Engineer: The target is a DUF937 domain-containing protein from a Chloroflexota bacterium.

Target sequence: MFPFDQNNPQMYEQYAQAYQSGDHSGLDHNQLLDHVTQFMQYAPPGMQSGVLQQVFAQMGPQQRATFAQQAPAEYPMNGNDPQQMAQSFQQMGQQRPDLLGQLLGPGGLMSSPMAKMALTSIAGLAAGQMLQRR

Starting minibinder: SSEAEFEASLSPEQRKIWEANKRIQAAMQKEFEKEKKKKGGASKEETFLFFMILVIRDYVVRAIINN

Structure prediction before any mutation:
Amino acid sequence: MFPFDQNNPQMYEQYAQAYQSGDHSGLDHNQLLDHVTQFMQYAPPGMQSGVLQQVFAQMGPQQRATFAQQAPAEYPMNGNDPQQMAQSFQQMGQQRPDLLGQLLGPGGLMSSPMAKMALTSIAGLAAGQMLQRR
Amino acid sequence: SSEAEFEASLSPEQRKIWEANKRIQAAMQKEFEKEKKKKGGASKEETFLFFMILVIRDYVVRAIINN
Repeated sequence: MFPFDQNNPQMYEQYAQAYQSGDHSGLDHNQLLDHVTQFMQYAPPGMQSGVLQQVFAQMGPQQRATFAQQAPAEYPMNGNDPQQMAQSFQQMGQQRPDLLGQLLGPGGLMSSPMAKMALTSIAGLAAGQMLQRR
Repeated sequence: SSEAEFEASLSPEQRKIWEANKRIQAAMQKEFEKEKKKKGGASKEETFLFFMILVIRDYVVRAIINN
């Protein structure tokens, strides 16, 4: 279930409109980060692992190798083993939700416009699907 | 290999979602490369962050399709 599934359709409409227009200047960066982080955490653990395994399995071998080489030392990843990559990524997201904030939050490593664009694309895609299913 | 099997299993509505996701990911990749050239490269942390965003987006799309 998507974590935005509250009785607040205006939020879904706001995210969907920002995604479609590309204008995310009116969105609260911290709120976006919080909602994306919550979405990443609410799927059932078995479903998260299976879906993540599909994501990594469909990467090309070089993309997996590059991603694995960049992974934090606390969450080692084997680029030849998509299931192991999925398990490490899932563990990282569950144990260190602050990493998203360090990378995508205000003042994080990615430039703020780029970070908001990335977060808005995730939130808007998910919100658009929820509005269509209503 | 497994991407083709996944794509073959999609309904027409799910395929629209999947194709839109692929277009957006390609646009994000192009923008990331553009920013790298402007800055003279990207750090390892920036590269990991970009890949992490792509993984998250692909996960979200697949979770929506599977639910």

Analyst: All structures and binding outcomes here are computed predictions, not measurements.

Engineer: The first trial makes the substitution E35D in the binder's helix 2. What happens?

Analyst: Predicted affinity is essentially unchanged, so the starting design remains the running best. Glutamate rests against target M114, while the shorter aspartate only grazes S111 and M114, suggesting that this contact contributes little.

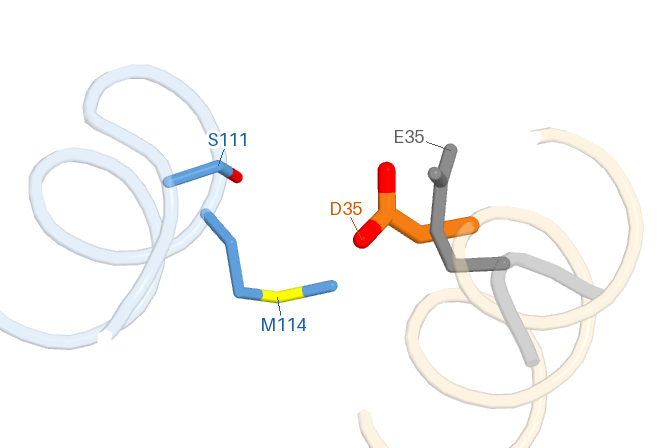
E35D near target S111 and M114, with the old side chain gray, the new one orange and target residues blue. Only one of the repeated predictions is pictured each time, with dashes for its possible hydrogen bonds; the text goes by what most predictions agree on, which may be fewer bonds.

Engineer: What about V60L, in helix 3?

Analyst: It is predicted to boost binding and becomes the running best. Valine contacts target F39, whereas leucine also reaches I122 and L125. The longer side chain probably fills this hydrophobic patch better, though some contacts shift elsewhere too.

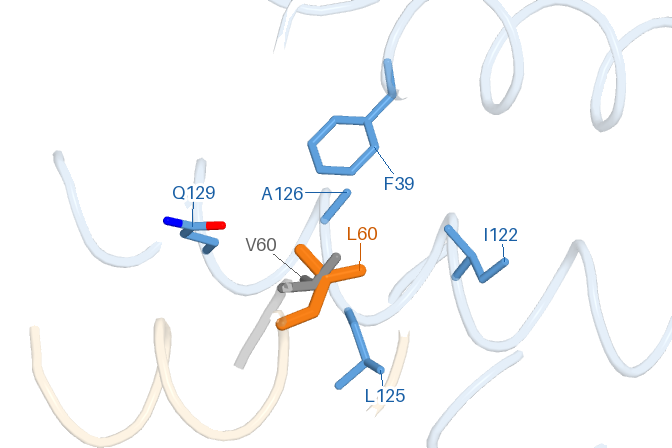
V60L with target F39, I122 and L125.

Engineer: And K39R in helix 2, together with L60Y?

Analyst: The pair is about level by the score and is not kept. R39 hydrogen-bonds to the backbone of target L109, a residue lysine only brushes. Tyrosine retains target I122 and L125 but trades F39 for A126. The effects may be small or may cancel.

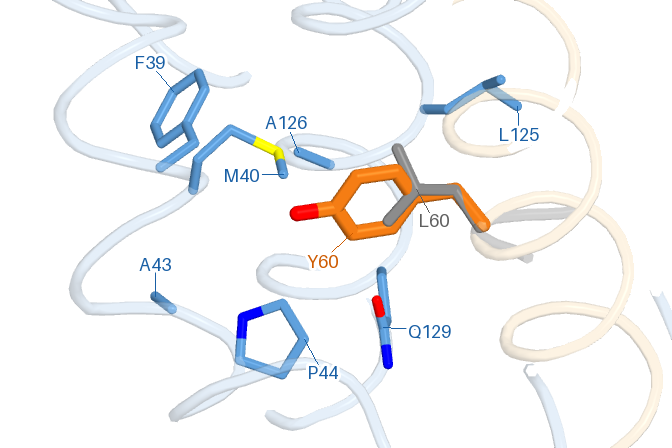
L60Y with target F39, L125 and A126.

Engineer: How do N21F in helix 2 and F50L and R57K in helix 3 fare?

Analyst: Predicted affinity is far lower, and the variant cannot be placed reliably. In the running best, N21 grazes target Y19, F50 lies against target M110 and M114, and R57 hydrogen-bonds to target S121. Losing the ring or that bond could hurt, but no substitution is isolated.

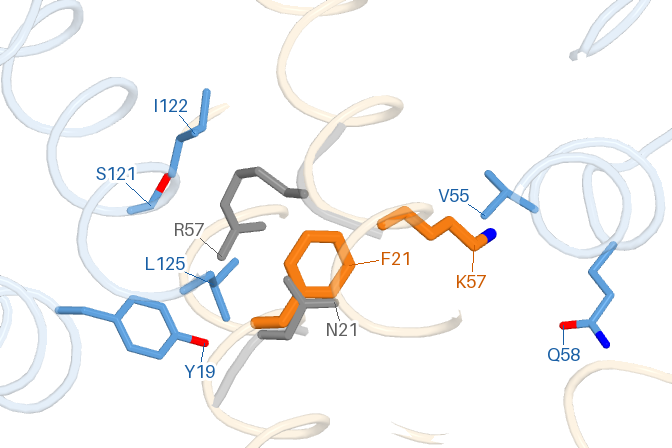
R57K and N21F overlaid on the earlier pose, with target Y19, S121 and L125.

Engineer: Next are I24M and E35S in helix 2, with V55I in helix 3.

Analyst: This is expected to be a weaker binder, and its contacts are uncertain. Beforehand, binder I24 touches target Y19, E35 skims target S111, and binder V55 sits among target V55, F56, F67 and F89. Those contacts do not reveal which change is costly.

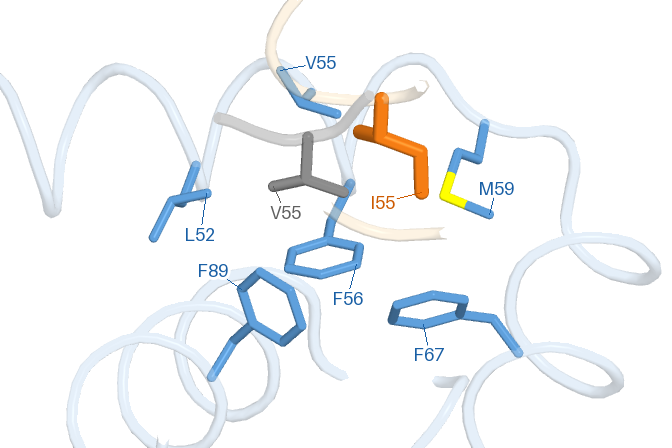
Binder V55I with target F56, F67 and F89.

Engineer: What does R62S do alone, in helix 3?

Analyst: It is predicted to diminish binding. Arginine leans on target Q54 and hydrogen-bonds to Q58. Serine is probably too short to do the same, although there is no dependable structure to show it.

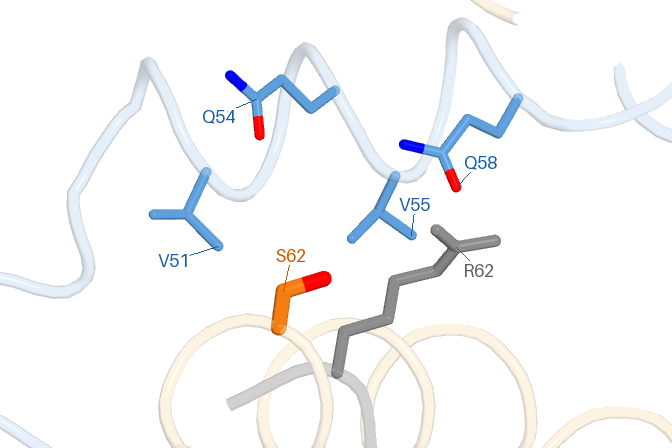
R62S with target Q54 and Q58.

Engineer: And a large side chain there, R62W?

Analyst: That is far inferior to the running best by the score, with no clear binding position. Tryptophan lacks arginine's charge and flexibility, so bulk alone seems a poor replacement beside target Q54 and Q58.

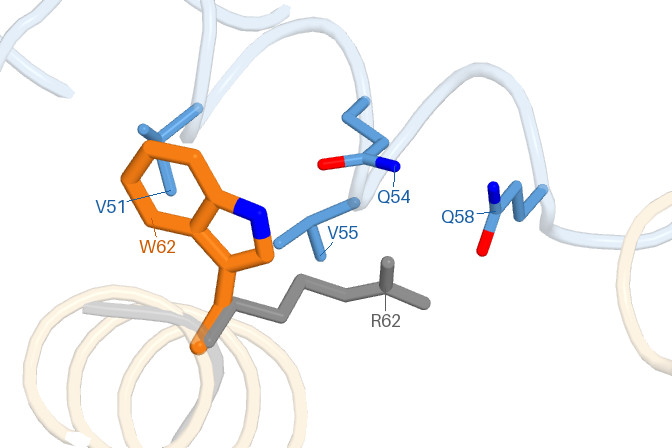
R62W overlaid on the earlier pose, with target Q54 and Q58.

Engineer: What comes of E35R with F50L?

Analyst: Predicted affinity is lower, and the placement is unresolved. Binder E35 hardly engages the target, while F50 meets target M110 and M114. Methionines pack well against aromatic rings, which makes F50L a suspect, but the charge reversal could also matter.

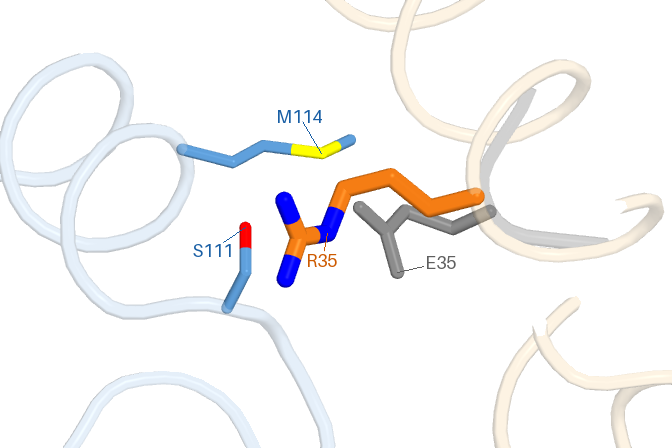
E35R overlaid on the earlier pose, with target S111 and M114.

Engineer: How about the helix 3 neighbours Y59F and L60A?

Analyst: Together they are predicted to diminish binding, and the binder shifts. Y59 contacts target M47, V51 and L52 and hydrogen-bonds to the Q48 backbone. Phenylalanine, lacking the hydroxyl, ends up by target Q54, V55, Q58 and L125. Alanine loses target F39 and I122, touching Y19 and L125. Either change could loosen the helix's anchoring.

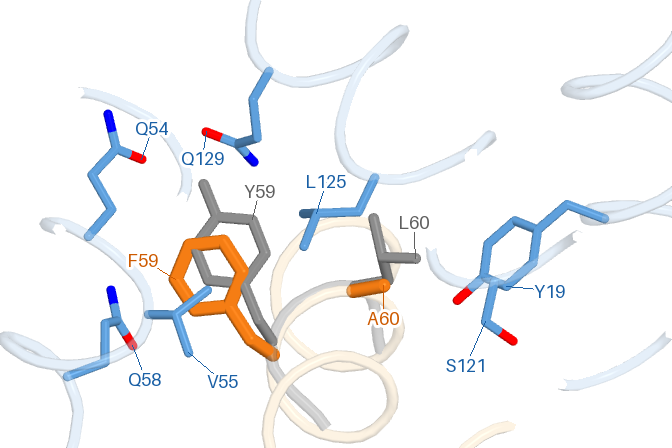
Y59F and L60A with target Y19, Q54 and L125, the old binder overlaid on the new pose.

Engineer: Then E13Y in helix 2, with T47D and V55I in helix 3?

Analyst: Predicted affinity holds steady, and the running best stays. Position 13 goes from no stable contact to grazing target Q132, while D47 loosens threonine's contact with target Q70. I55 exchanges target V55 for M59 and keeps F56, F67 and F89, so isoleucine appears tolerated.

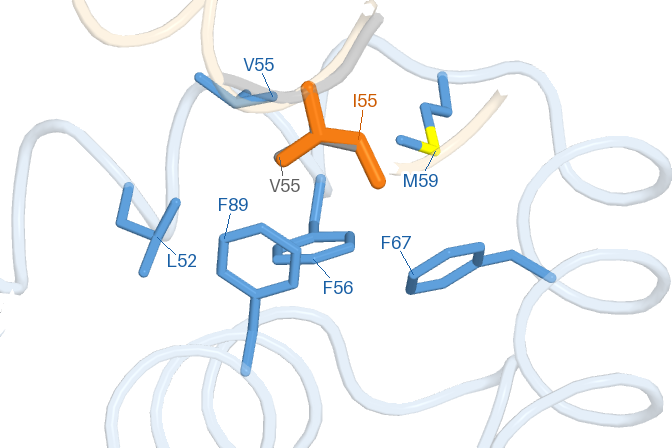
Binder V55I with target F56, M59, F67 and F89.

Engineer: What about E31F in helix 2, with L49R and R62F in helix 3?

Analyst: The result is expected to be a much weaker binder, with no settled placement. Beforehand, E31 touches target M114, L49 rests on target L99 and L103, and R62 hydrogen-bonds to target Q58. A charge among those leucines is plausibly costly, though either new ring could contribute.

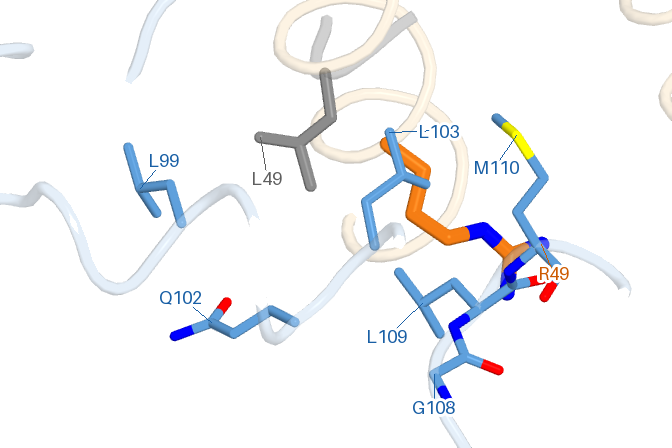
L49R overlaid on the earlier pose, with target L99 and L103.

Engineer: What if V55I comes with F51Q, a helical turn away?

Analyst: This is expected to be a stronger binder, and both substitutions carry forward. F51 contacts target Q63, T66 and F67, whereas glutamine keeps only F67. I55 nestles against target F56, F67 and F89. A larger aliphatic group may suit that aromatic cluster once its neighbour is slimmer, but the contacts do not clearly explain the gain.

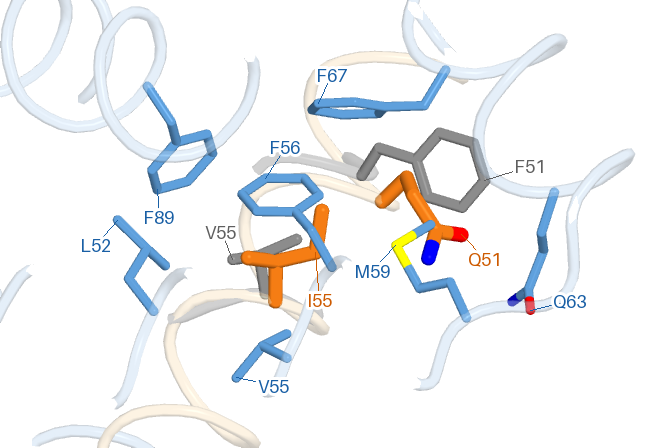
Binder V55I and F51Q with target F56, Q63, F67 and F89.

Engineer: How does A63I do, near the end of helix 3?

Analyst: It is comparable by the score and is not kept. Alanine skims target V51, while isoleucine settles against M47 and V51. Meanwhile binder Y59 loses target M47 and its hydrogen bond to the Q48 backbone, which may offset the added packing.

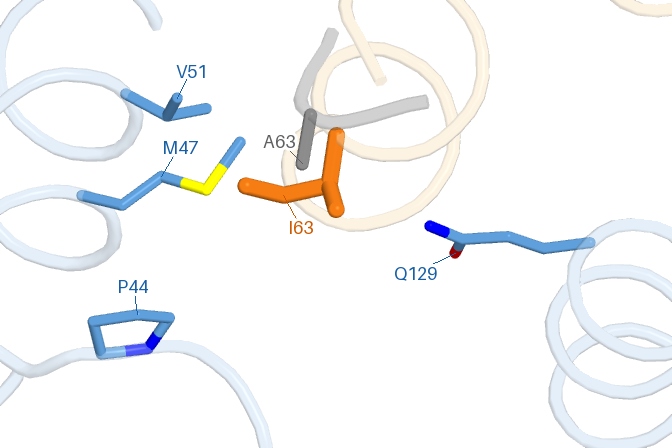
A63I with target M47 and V51.

Engineer: And I53V, R57M and R62S, all in helix 3?

Analyst: Predicted affinity is higher, so all three join the running best. V53 keeps isoleucine's contacts with target L103 and L104. M57 gives up the hydrogen bond to target S121 and only brushes S121, I122 and L125. S62 loses the bond to target Q58 and grazes V51 and V55. Binder M28 gains target M114, but the contacts leave the improvement largely unexplained. Since R62S alone is unfavourable on an earlier design, its effect may depend on context or be outweighed here.

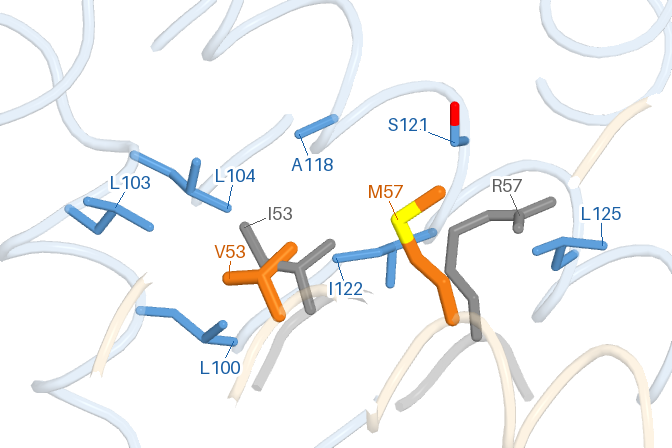
I53V and R57M with target L103, L104 and S121.

Engineer: What happens with E31M in helix 2, plus E46G and F50L in helix 3?

Analyst: They are predicted to diminish binding sharply, leaving the new contacts unknown. E31 hydrogen-bonds to target S111 and touches M114, E46 meets target L109, and F50 meets target M110. Methionine is unlikely to keep that bond, and glycine can destabilize a helix. F50L again accompanies a decline, without being isolated.

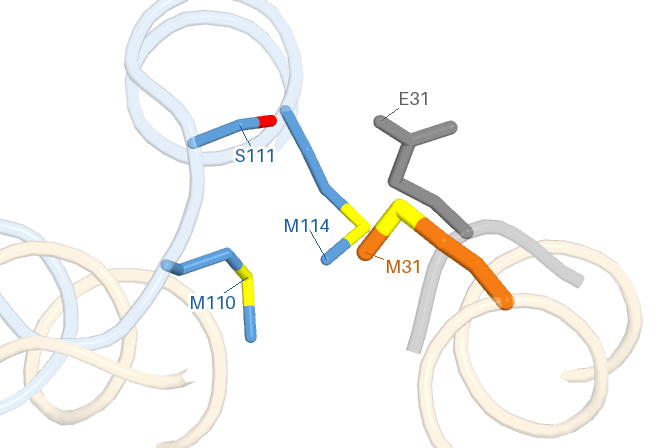
E31M overlaid on the earlier pose, with target S111 and M114.

Engineer: Next, I55P with L60I?

Analyst: That variant is far inferior by the score and has no trustworthy placement. I55 sits among target F56, M59, F67 and F89, and L60 against target F39, I122 and L125. Proline probably distorts the main binding helix, though isoleucine's different branching could also fit poorly.

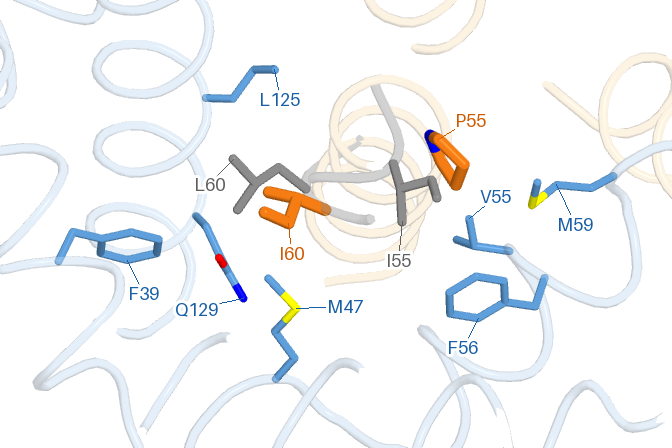
L60I and I55P overlaid on the earlier pose, with target F39, F56, M59 and L125.

Engineer: What about one substitution in each helix, F6I, F32P and F48Y?

Analyst: Predicted affinity is much lower, and the binding position is uncertain. Binder F6 and F32 make no lasting target contact, but proline could disrupt helix 2. F48 is surrounded by target F67, Q70, A71, P72 and M92, where an added hydroxyl might be hard to accommodate.

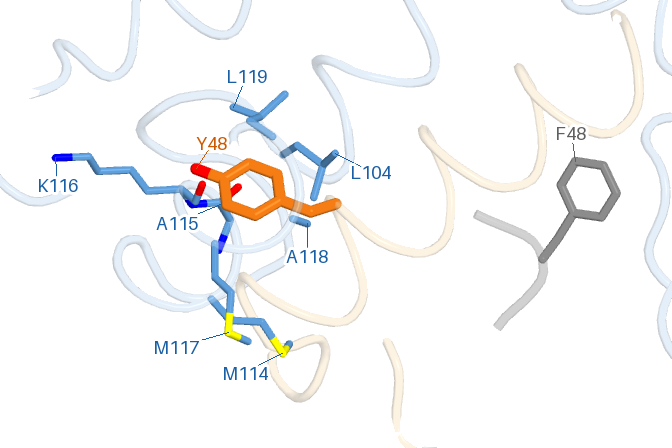
F48Y overlaid on the earlier pose, with target L104, M114 and A118 drawn.

Engineer: And E31K with F48M?

Analyst: This is expected to be a far weaker binder, again without a reliable structure. Lysine reverses the charge of the residue bonded to target S111, and methionine removes the ring lying against target F67, P72 and M92. Either could account for the drop.

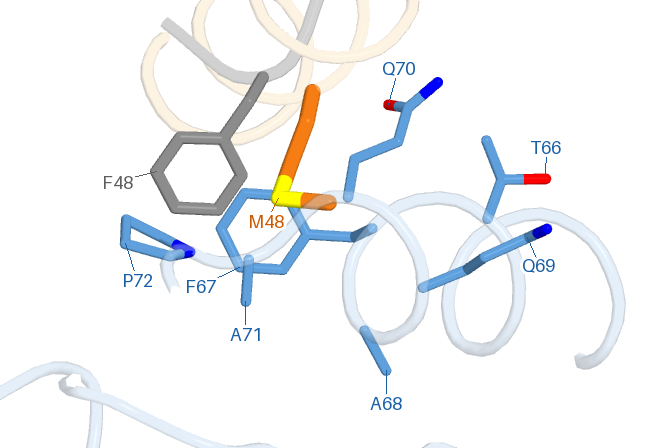
F48M overlaid on the earlier pose, with target F67, Q70, A71 and P72.

Engineer: How does I24L in helix 2 fare alongside A63I?

Analyst: The pair is superior by the score, and both are kept. Position 24 moves from target Y19 and M117 to A118. Where alanine only grazes target V51 and Q129, I63 rests against A43, M47 and V51, although binder Y59 again loses target M47 and its bond to Q48. A63I alone is neutral on an earlier design, so the gain may come from leucine, the pairing or the changed background.

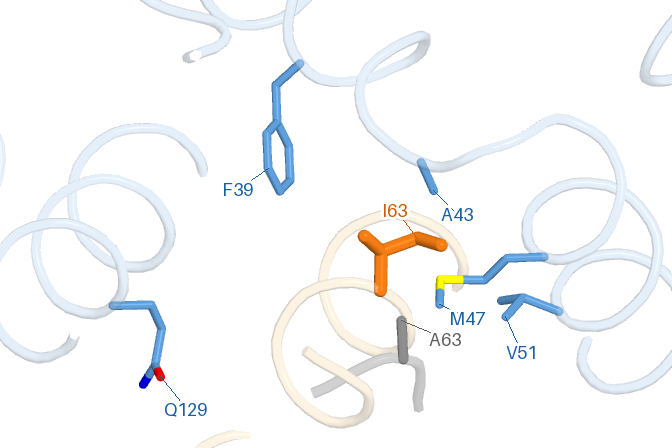
A63I with target A43, M47 and V51.

Engineer: Which design is best overall?

Analyst: That last one, which carries I24L, F51Q, I53V, V55I, R57M, V60L, R62S and A63I. Its predicted affinity is far higher than the starting design's, and its interface is modelled with confidence.

Final sequence: SSEAEFEASLSPEQRKIWEANKRLQAAMQKEFEKEKKKKGGASKEETFLFQMVLIIMDYLVSIIINN

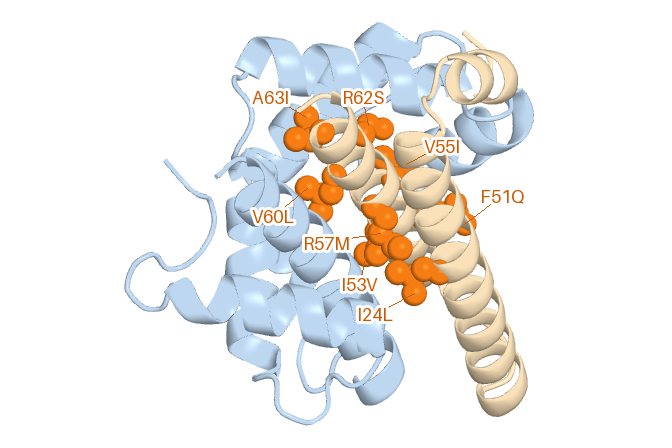
The final complex, with the target pale blue, the binder pale orange and side chains that differ from the start as orange spheres.

Engineer: So what does this target want from a binder?

Analyst: The predictions favour an intact helix 3 with a broad hydrophobic surface. At one end, aromatic F48 lies against target F67, P72 and M92, F50 against target M110, and aliphatic L49 and V53 against the leucines around target L103. In the middle, binder M52, I55 and I56 gather around target F89. Further along, Y59 offers a ring to target V51 and L52 and a hydrogen bond to the M40 backbone, while L60, I63 and I64 cover the surface around target F39, M47, I122 and L125. Leucine at 60 is the only substitution predicted to boost binding on its own. Helix 2 adds nonpolar L24 and M28 near target A118, and E31 hydrogen-bonding to target S111.

The predictions disfavour tryptophan at binder position 62, and serine there appears in an improved design only with other changes. They also argue against helical prolines, a charge at 49, alanine at 60, and replacing E31, F48, F50 or Y59, although those cautions rest on combined substitutions.